Scientist: What surface does the binder cover on this target, a HigA family antidote protein from Duganella?

Colleague: A mostly helical face, with hydrophobic side chains bordered by charged residues and loops. All structures and outcomes here are computed rather than measured.

Scientist: The target sequence is MIEDKMRPIHPGEILREDFMVPLKMKPAAFATVLDLPLPVLSDVLNEKRSISAEIAAHIVRHFGGHVDFWLRLQKSYDDKTASLKPGQPGPARPAASS

The starting minibinder is SEEEFELIAEIVFNQLQSYIRIYKQQGSDFFSEEFYEKVKRALEIIKKLAKGEELSPEEKEILKSFGFDKVLELRQ

Structure prediction before any mutation:
């Protein structure tokens, strides 16, 4: 069993699992509600794109909350995944060229 | 409208539940204990609002502190 403490949580997971799915929205409807281009939102939902301040502002404008929450969550995700050496597997060293 | 209120109230409830889940997974390094206690209070307040109960000024300020002004406006 994977220990669920300390695992990286991408903001796209929160948007998908805690908002889009429970609200029974398809990605296109969710993008419309947030006034975001579907490709941009889809990339965040699939964890292929970092949440930016602009994207976070759209979420907050429509859902409430604070932009800082989303940015802090993204930074936490980035910090945890950086320690897993994004790029080639291997010992802790400078990242391989991409 | 009542449909818009219900949607926004559900969104607020889900956001607060997300904060609980994140606190349980990330601990006080991400959210302070003070913030976590405030989240728990806000969950009770959104339930009161959804039932149609009136909120005290303090309860309204708690929701506003989370940026949830819209759900209060829709209930006016």
């Amino acid at each position: 069993m994977i220990e669920d403490k300390m695992r990286p949580i991408h903001p796209g997971e929160i948007l998908r699992e805690d908002f889009m799915v429970p609200l029974k929205m398809k990605p296109a409807a969710f993008a419309t509600v947030l006034d975001l281009p579907l490709p941009v939102l889809s990339d965040v939902l699939n964890e292929k794109r970092s949440i930016s301040a602009e994207i976070a502002a759209h979420i907050v404008r429509h859902f409430g909350g604070h932009v800082d929450f989303w940015l802090r969550l993204q930074k936490s995700y980035d910090d945890k995944t950086a320690s897993l050496k994004p790029g080639q597997p291997g010992p802790a060293r400078p990242a391989a060229s991409s | 409208s009542e449909e818009e209120f219900e949607l926004i109230a559900e969104i607020v409830f889900n956001q607060l539940q997300s904060y609980i889940r994140i606190y349980k997974q990330q601990g006080s390094d991400f959210f302070s204990e003070e913030f976590y206690e405030k989240v728990k209070r806000a969950l009770e307040i959104i339930k009161k609002l959804a039932k149609g109960e009136e909120l005290s000024p303090e309860e309204k300020e708690i929701l506003k502190s989370f940026g949830f002004d819209k759900v209060l406006e829709l209930r006016q």

What does the binder substitution isoleucine 22 to valine do, in helix 1?

Colleague: The score is essentially unchanged, so the starting design remains the running best. Valine keeps target Phe69 but loses Leu73, a contact that appears dispensable.

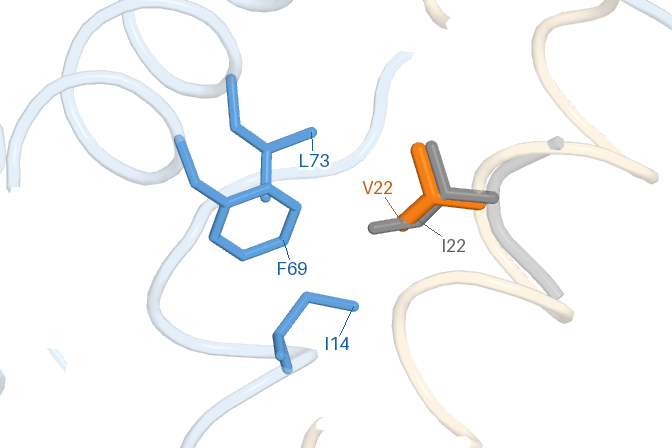
Isoleucine 22 to valine near target Phe69 and Leu73, with the old side chain gray, the new one orange and target residues blue. Each close-up shows one of several predicted models, with close polar atoms joined by dashes; only those that persist from model to model count as bonds in the text.

Scientist: What about glutamine 15 to valine, serine 18 to lysine and glycine 67 to glutamine?

Colleague: The calculation strongly disfavors them. The original residues touch target Phe19 and hydrogen-bond to Asp18 and the Gly65 backbone, respectively. The variant has no reliable placement, so its contacts cannot explain the drop.

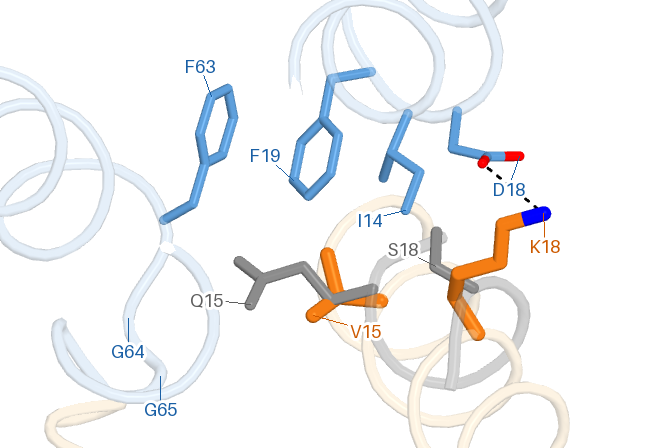
Serine 18 to lysine and glutamine 15 to valine, near target Asp18 and Phe19.

Scientist: And phenylalanine 31 to tyrosine, in the loop after helix 1?

Colleague: That is inferior by the score. Phenylalanine rests against target Phe69, whereas tyrosine only grazes Phe69 and Arg72. The added hydroxyl may disturb the ring's fit.

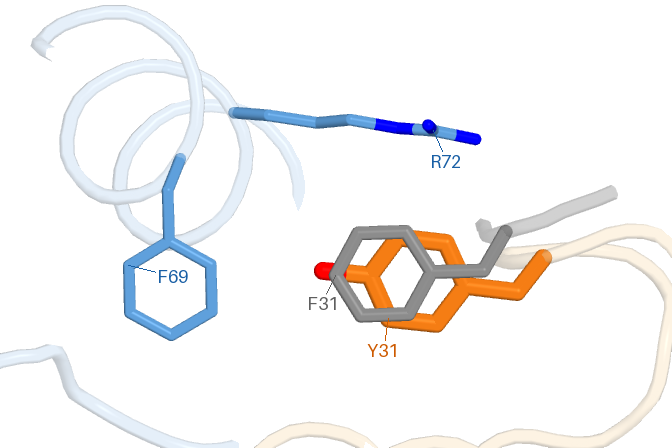
Phenylalanine 31 to tyrosine, near target Phe69 and Arg72.

Scientist: How does asparagine 14 to leucine fare, in helix 1?

Colleague: It is predicted to strengthen binding greatly and becomes the running best. A hydrogen bond to the target's Asp18 backbone gives way to packing against Phe19, Pro22 and Leu23. Covering that greasy patch probably outweighs the lost bond.

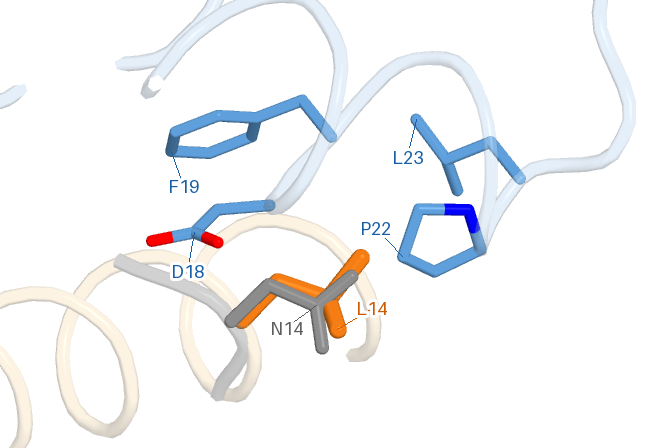
Asparagine 14 to leucine, near target Asp18, Phe19, Pro22 and Leu23.

Scientist: Suppose we add glutamine 15 to tyrosine, tyrosine 19 to alanine and glutamine 26 to glutamate, all in helix 1?

Colleague: The step is disfavored by the calculation. Tyr15 extends to target Gly65, His66 and Phe69, but Ala19 nearly loses Phe69, and binder Phe30 loses it altogether. Glu26 forms a salt bridge with target Lys80 while giving up Arg7 and Ile9. Poorer coverage of Phe69 is one possible cause.

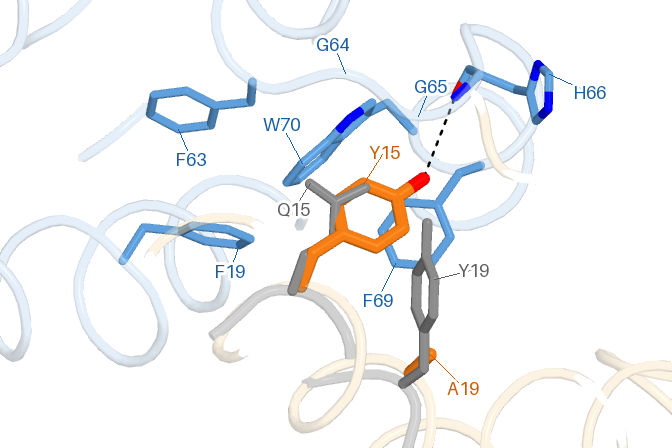
Glutamine 15 to tyrosine and tyrosine 19 to alanine, near target Phe19, His66 and Phe69.

Scientist: What if glutamine 15 to tyrosine comes with isoleucine 11 to valine and phenylalanine 68 to leucine?

Colleague: That is far inferior by the score. Tyr15 makes broad contact, and Val11 retains target Leu23 and Phe63. However, Leu68, in helix 4, draws away from target Gly64 and Gly65, and binder Phe30 again loses Phe69. The smaller side chains may fit less snugly, though neither is tested alone.

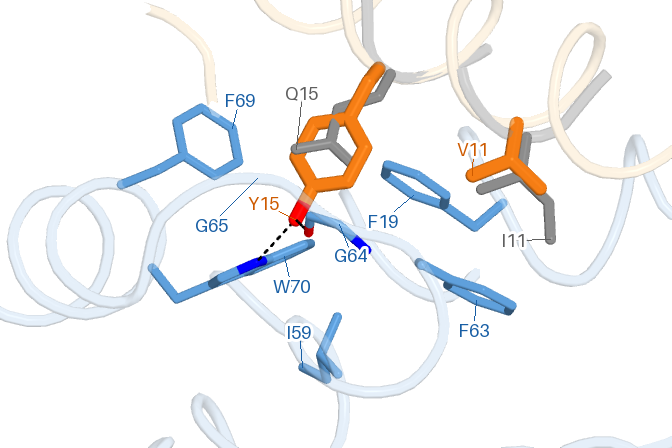
Glutamine 15 to tyrosine and isoleucine 11 to valine, near target Phe19, Phe63 and Trp70.

Scientist: And tyrosine 19 to alanine by itself?

Colleague: Predicted binding weakens sharply. Tyrosine lies against target Phe69, while alanine makes no lasting contact. A methyl group evidently cannot replace the ring.

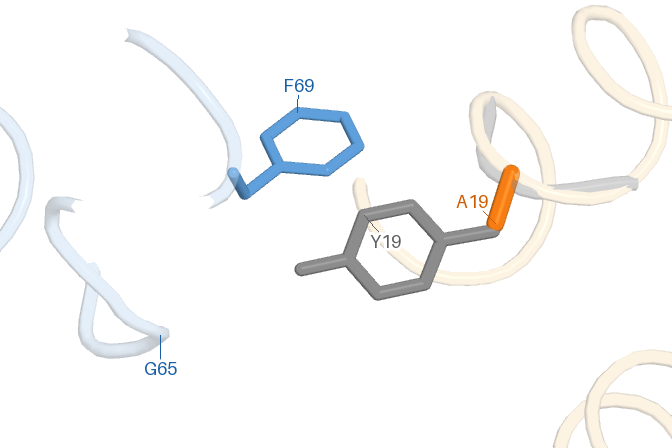
Tyrosine 19 to alanine, near target Gly65 and Phe69.

Scientist: What happens with leucine 7 to phenylalanine, leucine 14 to arginine and isoleucine 22 to alanine, along helix 1?

Colleague: The calculation heavily disfavors the combination. Phe7, like the leucine, only brushes the target. Arg14 reaches target Asp18 but loses Leu23, and Ala22 keeps Phe69 but loses Ile14. Placing a charge on leucine's hydrophobic patch plausibly contributes.

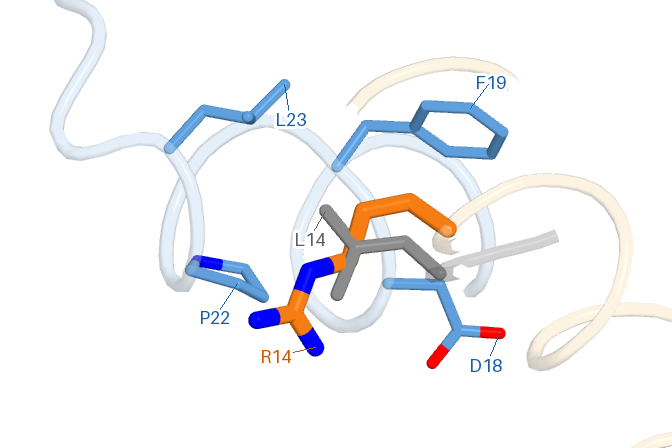
Leucine 14 to arginine, near target Asp18, Phe19, Pro22 and Leu23.

Scientist: How about glutamate 10 to arginine, arginine 21 to phenylalanine and phenylalanine 66 to methionine?

Colleague: They score about level, so the running best stands. Arg10 still touches target Leu23, and position 66, in helix 3, remains marginal. Phe21 exchanges salt bridges with target Glu13 and Asp18 for packing on Ile14, and removes a positive charge near Arg7. These effects may cancel.

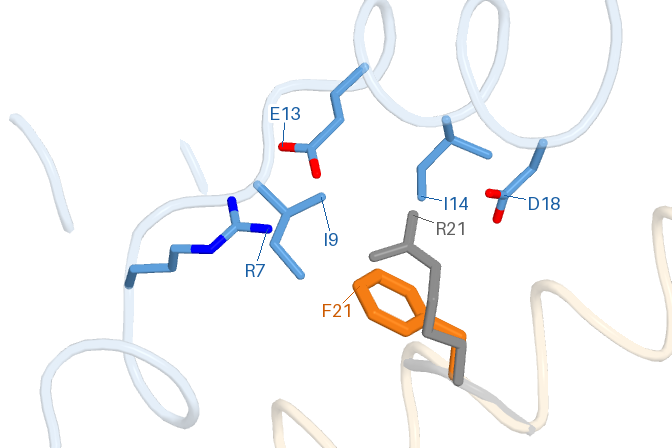
Arginine 21 to phenylalanine, near target Arg7, Glu13, Ile14 and Asp18.

Scientist: And serine 65 to glutamate, in helix 3?

Colleague: The calculation is indifferent, and serine stays. The hydrogen bond to target His66 persists, presumably because it uses the binder's backbone.

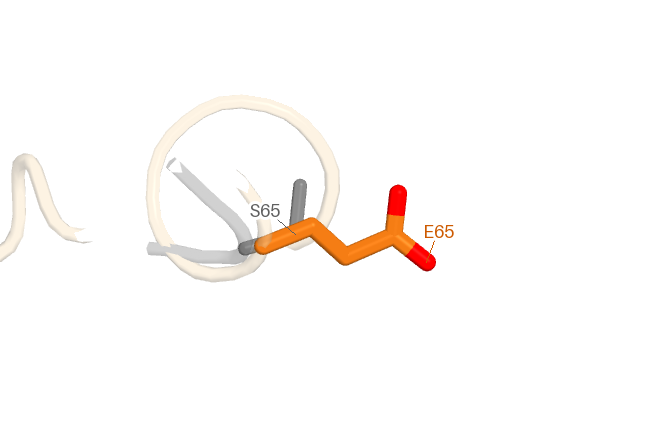
Serine 65 to glutamate, with no target residue close enough to draw.

Scientist: What comes of isoleucine 11 to threonine, leucine 14 to valine and arginine 21 to tryptophan?

Colleague: Binding is predicted to be much weaker. No trustworthy complex emerges, so the cause is uncertain. The first two substitutions shrink side chains covering target Leu23, and the third removes the charge paired with Glu13 and Asp18.

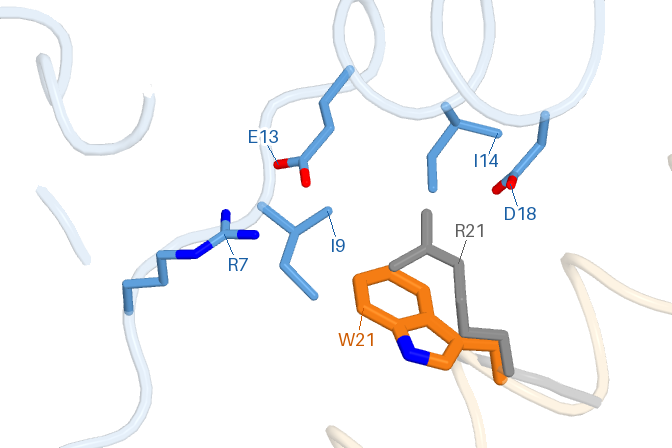
Arginine 21 to tryptophan, near target Glu13, Ile14 and Asp18.

Scientist: What does isoleucine 11 to methionine do alone?

Colleague: By the score, it is inferior. Both residues meet target Leu23 and Phe63, so the contacts don't explain it. Perhaps branched isoleucine fits better than flexible methionine.

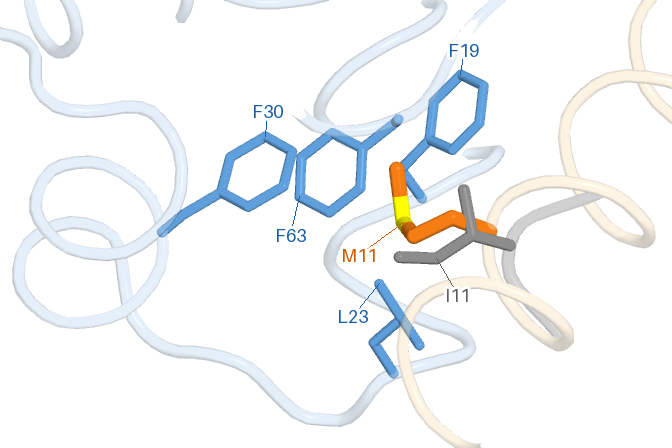
Isoleucine 11 to methionine, near target Phe19, Leu23 and Phe63.

Scientist: And leucine 7 to phenylalanine, glutamine 15 to tyrosine and glutamine 25 to histidine?

Colleague: This step is superior by the score, and all three enter the running best. Phe7 now settles against target Met25, Val33 and Phe63. Tyr15 reaches beyond Phe19 to Phe63, Gly64, Gly65, Phe69 and Trp70, hydrogen-bonding to Trp70 and the Gly64 backbone. His25 keeps target Ile9. The added aromatic packing probably outweighs the lost contacts of binder Ser18 and Phe68. Still, Phe7 and Tyr15 each appear in disfavored combinations, so neither earns sole credit.

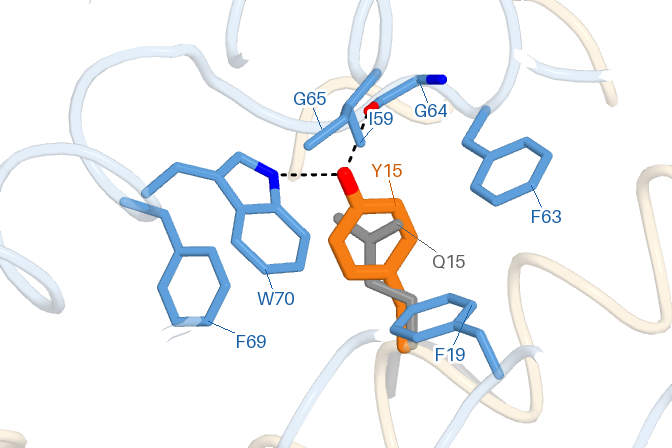
Glutamine 15 to tyrosine, near target Phe19, Phe63, Gly64 and Trp70.

Scientist: From there, what about tyrosine 15 to lysine, aspartate 29 to glutamate and phenylalanine 31 to tyrosine?

Colleague: The result is far inferior by the score, with no dependable binding arrangement. Loop residue Asp29 hardly reaches target Met6 to begin with. Likelier causes are the lysine charge among the target's aromatic rings and Tyr31, already disfavored alone.

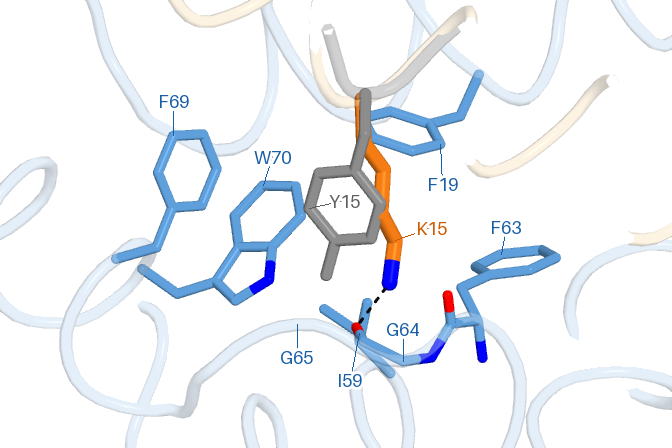
Tyrosine 15 to lysine, near target Phe19, Phe63, Phe69 and Trp70.

Scientist: And isoleucine 8 to valine, glutamate 10 to glutamine and isoleucine 11 to phenylalanine, in helix 1?

Colleague: Together they weaken predicted binding substantially. Val8 loses a faint contact with target His62, Gln10 keeps Leu23, and Phe11 loses Leu23. Binder Tyr15 also parts from target Phe63 and Gly64, suggesting that the new ring crowds it. New contacts from binder Phe68 and Lys70 apparently don't compensate.

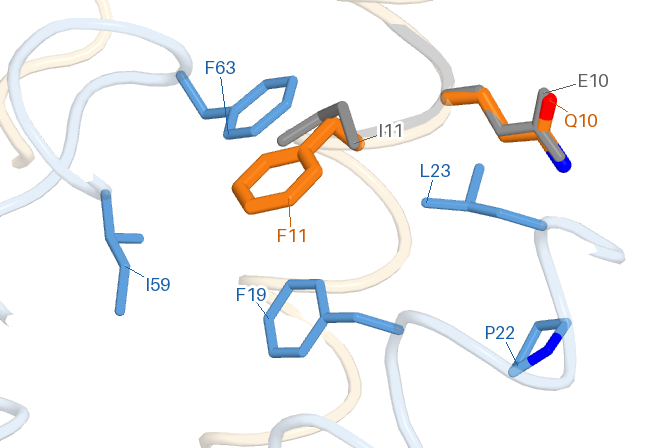
Isoleucine 11 to phenylalanine and glutamate 10 to glutamine, near target Phe19, Leu23 and Phe63.

Scientist: What about phenylalanine 35 to tyrosine, in helix 2?

Colleague: The score hardly moves, and phenylalanine stays. Neither ring contacts the target consistently, and binder Glu10 leaves target Leu23 at no evident cost.

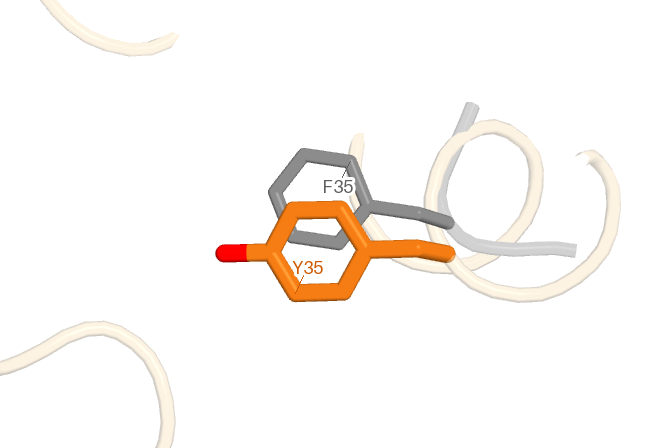
Phenylalanine 35 to tyrosine, with no target residue close enough to draw.

Scientist: Which design is best overall?

Colleague: The one carrying Phe7, Leu14, Tyr15 and His25. It is far superior to the start by the score, with a confidently predicted interface.

Its sequence is SEEEFEFIAEIVFLYLQSYIRIYKHQGSDFFSEEFYEKVKRALEIIKKLAKGEELSPEEKEILKSFGFDKVLELRQ

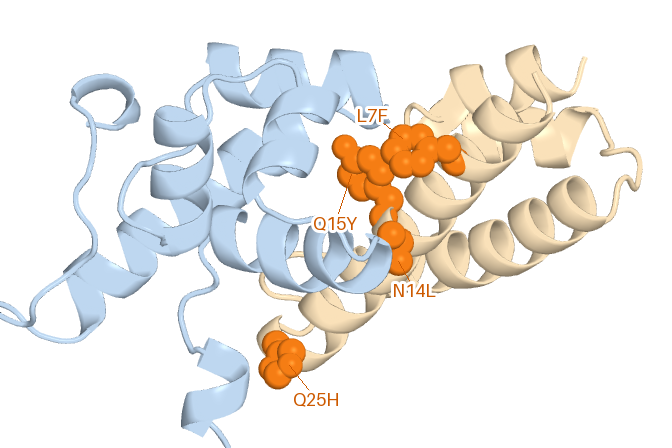
The final complex, with the target pale blue, the binder pale orange and the substituted side chains as orange spheres.

Scientist: So what does this target want from a binder?

Colleague: The predictions favor well-fitted hydrophobic side chains along helix 1. The clearest evidence supports binder Leu14 and Ile11 over the target's Phe19 and Leu23 patch, and Tyr19 and loop residue Phe31 against target Phe69. Binder Phe7 and Tyr15 are favored as part of a group, with tyrosine supplying both packing and hydrogen bonds. Binder Phe30 and Gln26 also engage the target, but their individual worth is untested, while positions 22, 35 and 65 tolerate some change.

The predictions argue against alanine at binder position 19, tyrosine at 31 and methionine at 11. Less certainly, since the evidence comes from combinations, they disfavor smaller or bulkier residues at 11 and positive charges at 14 or 15.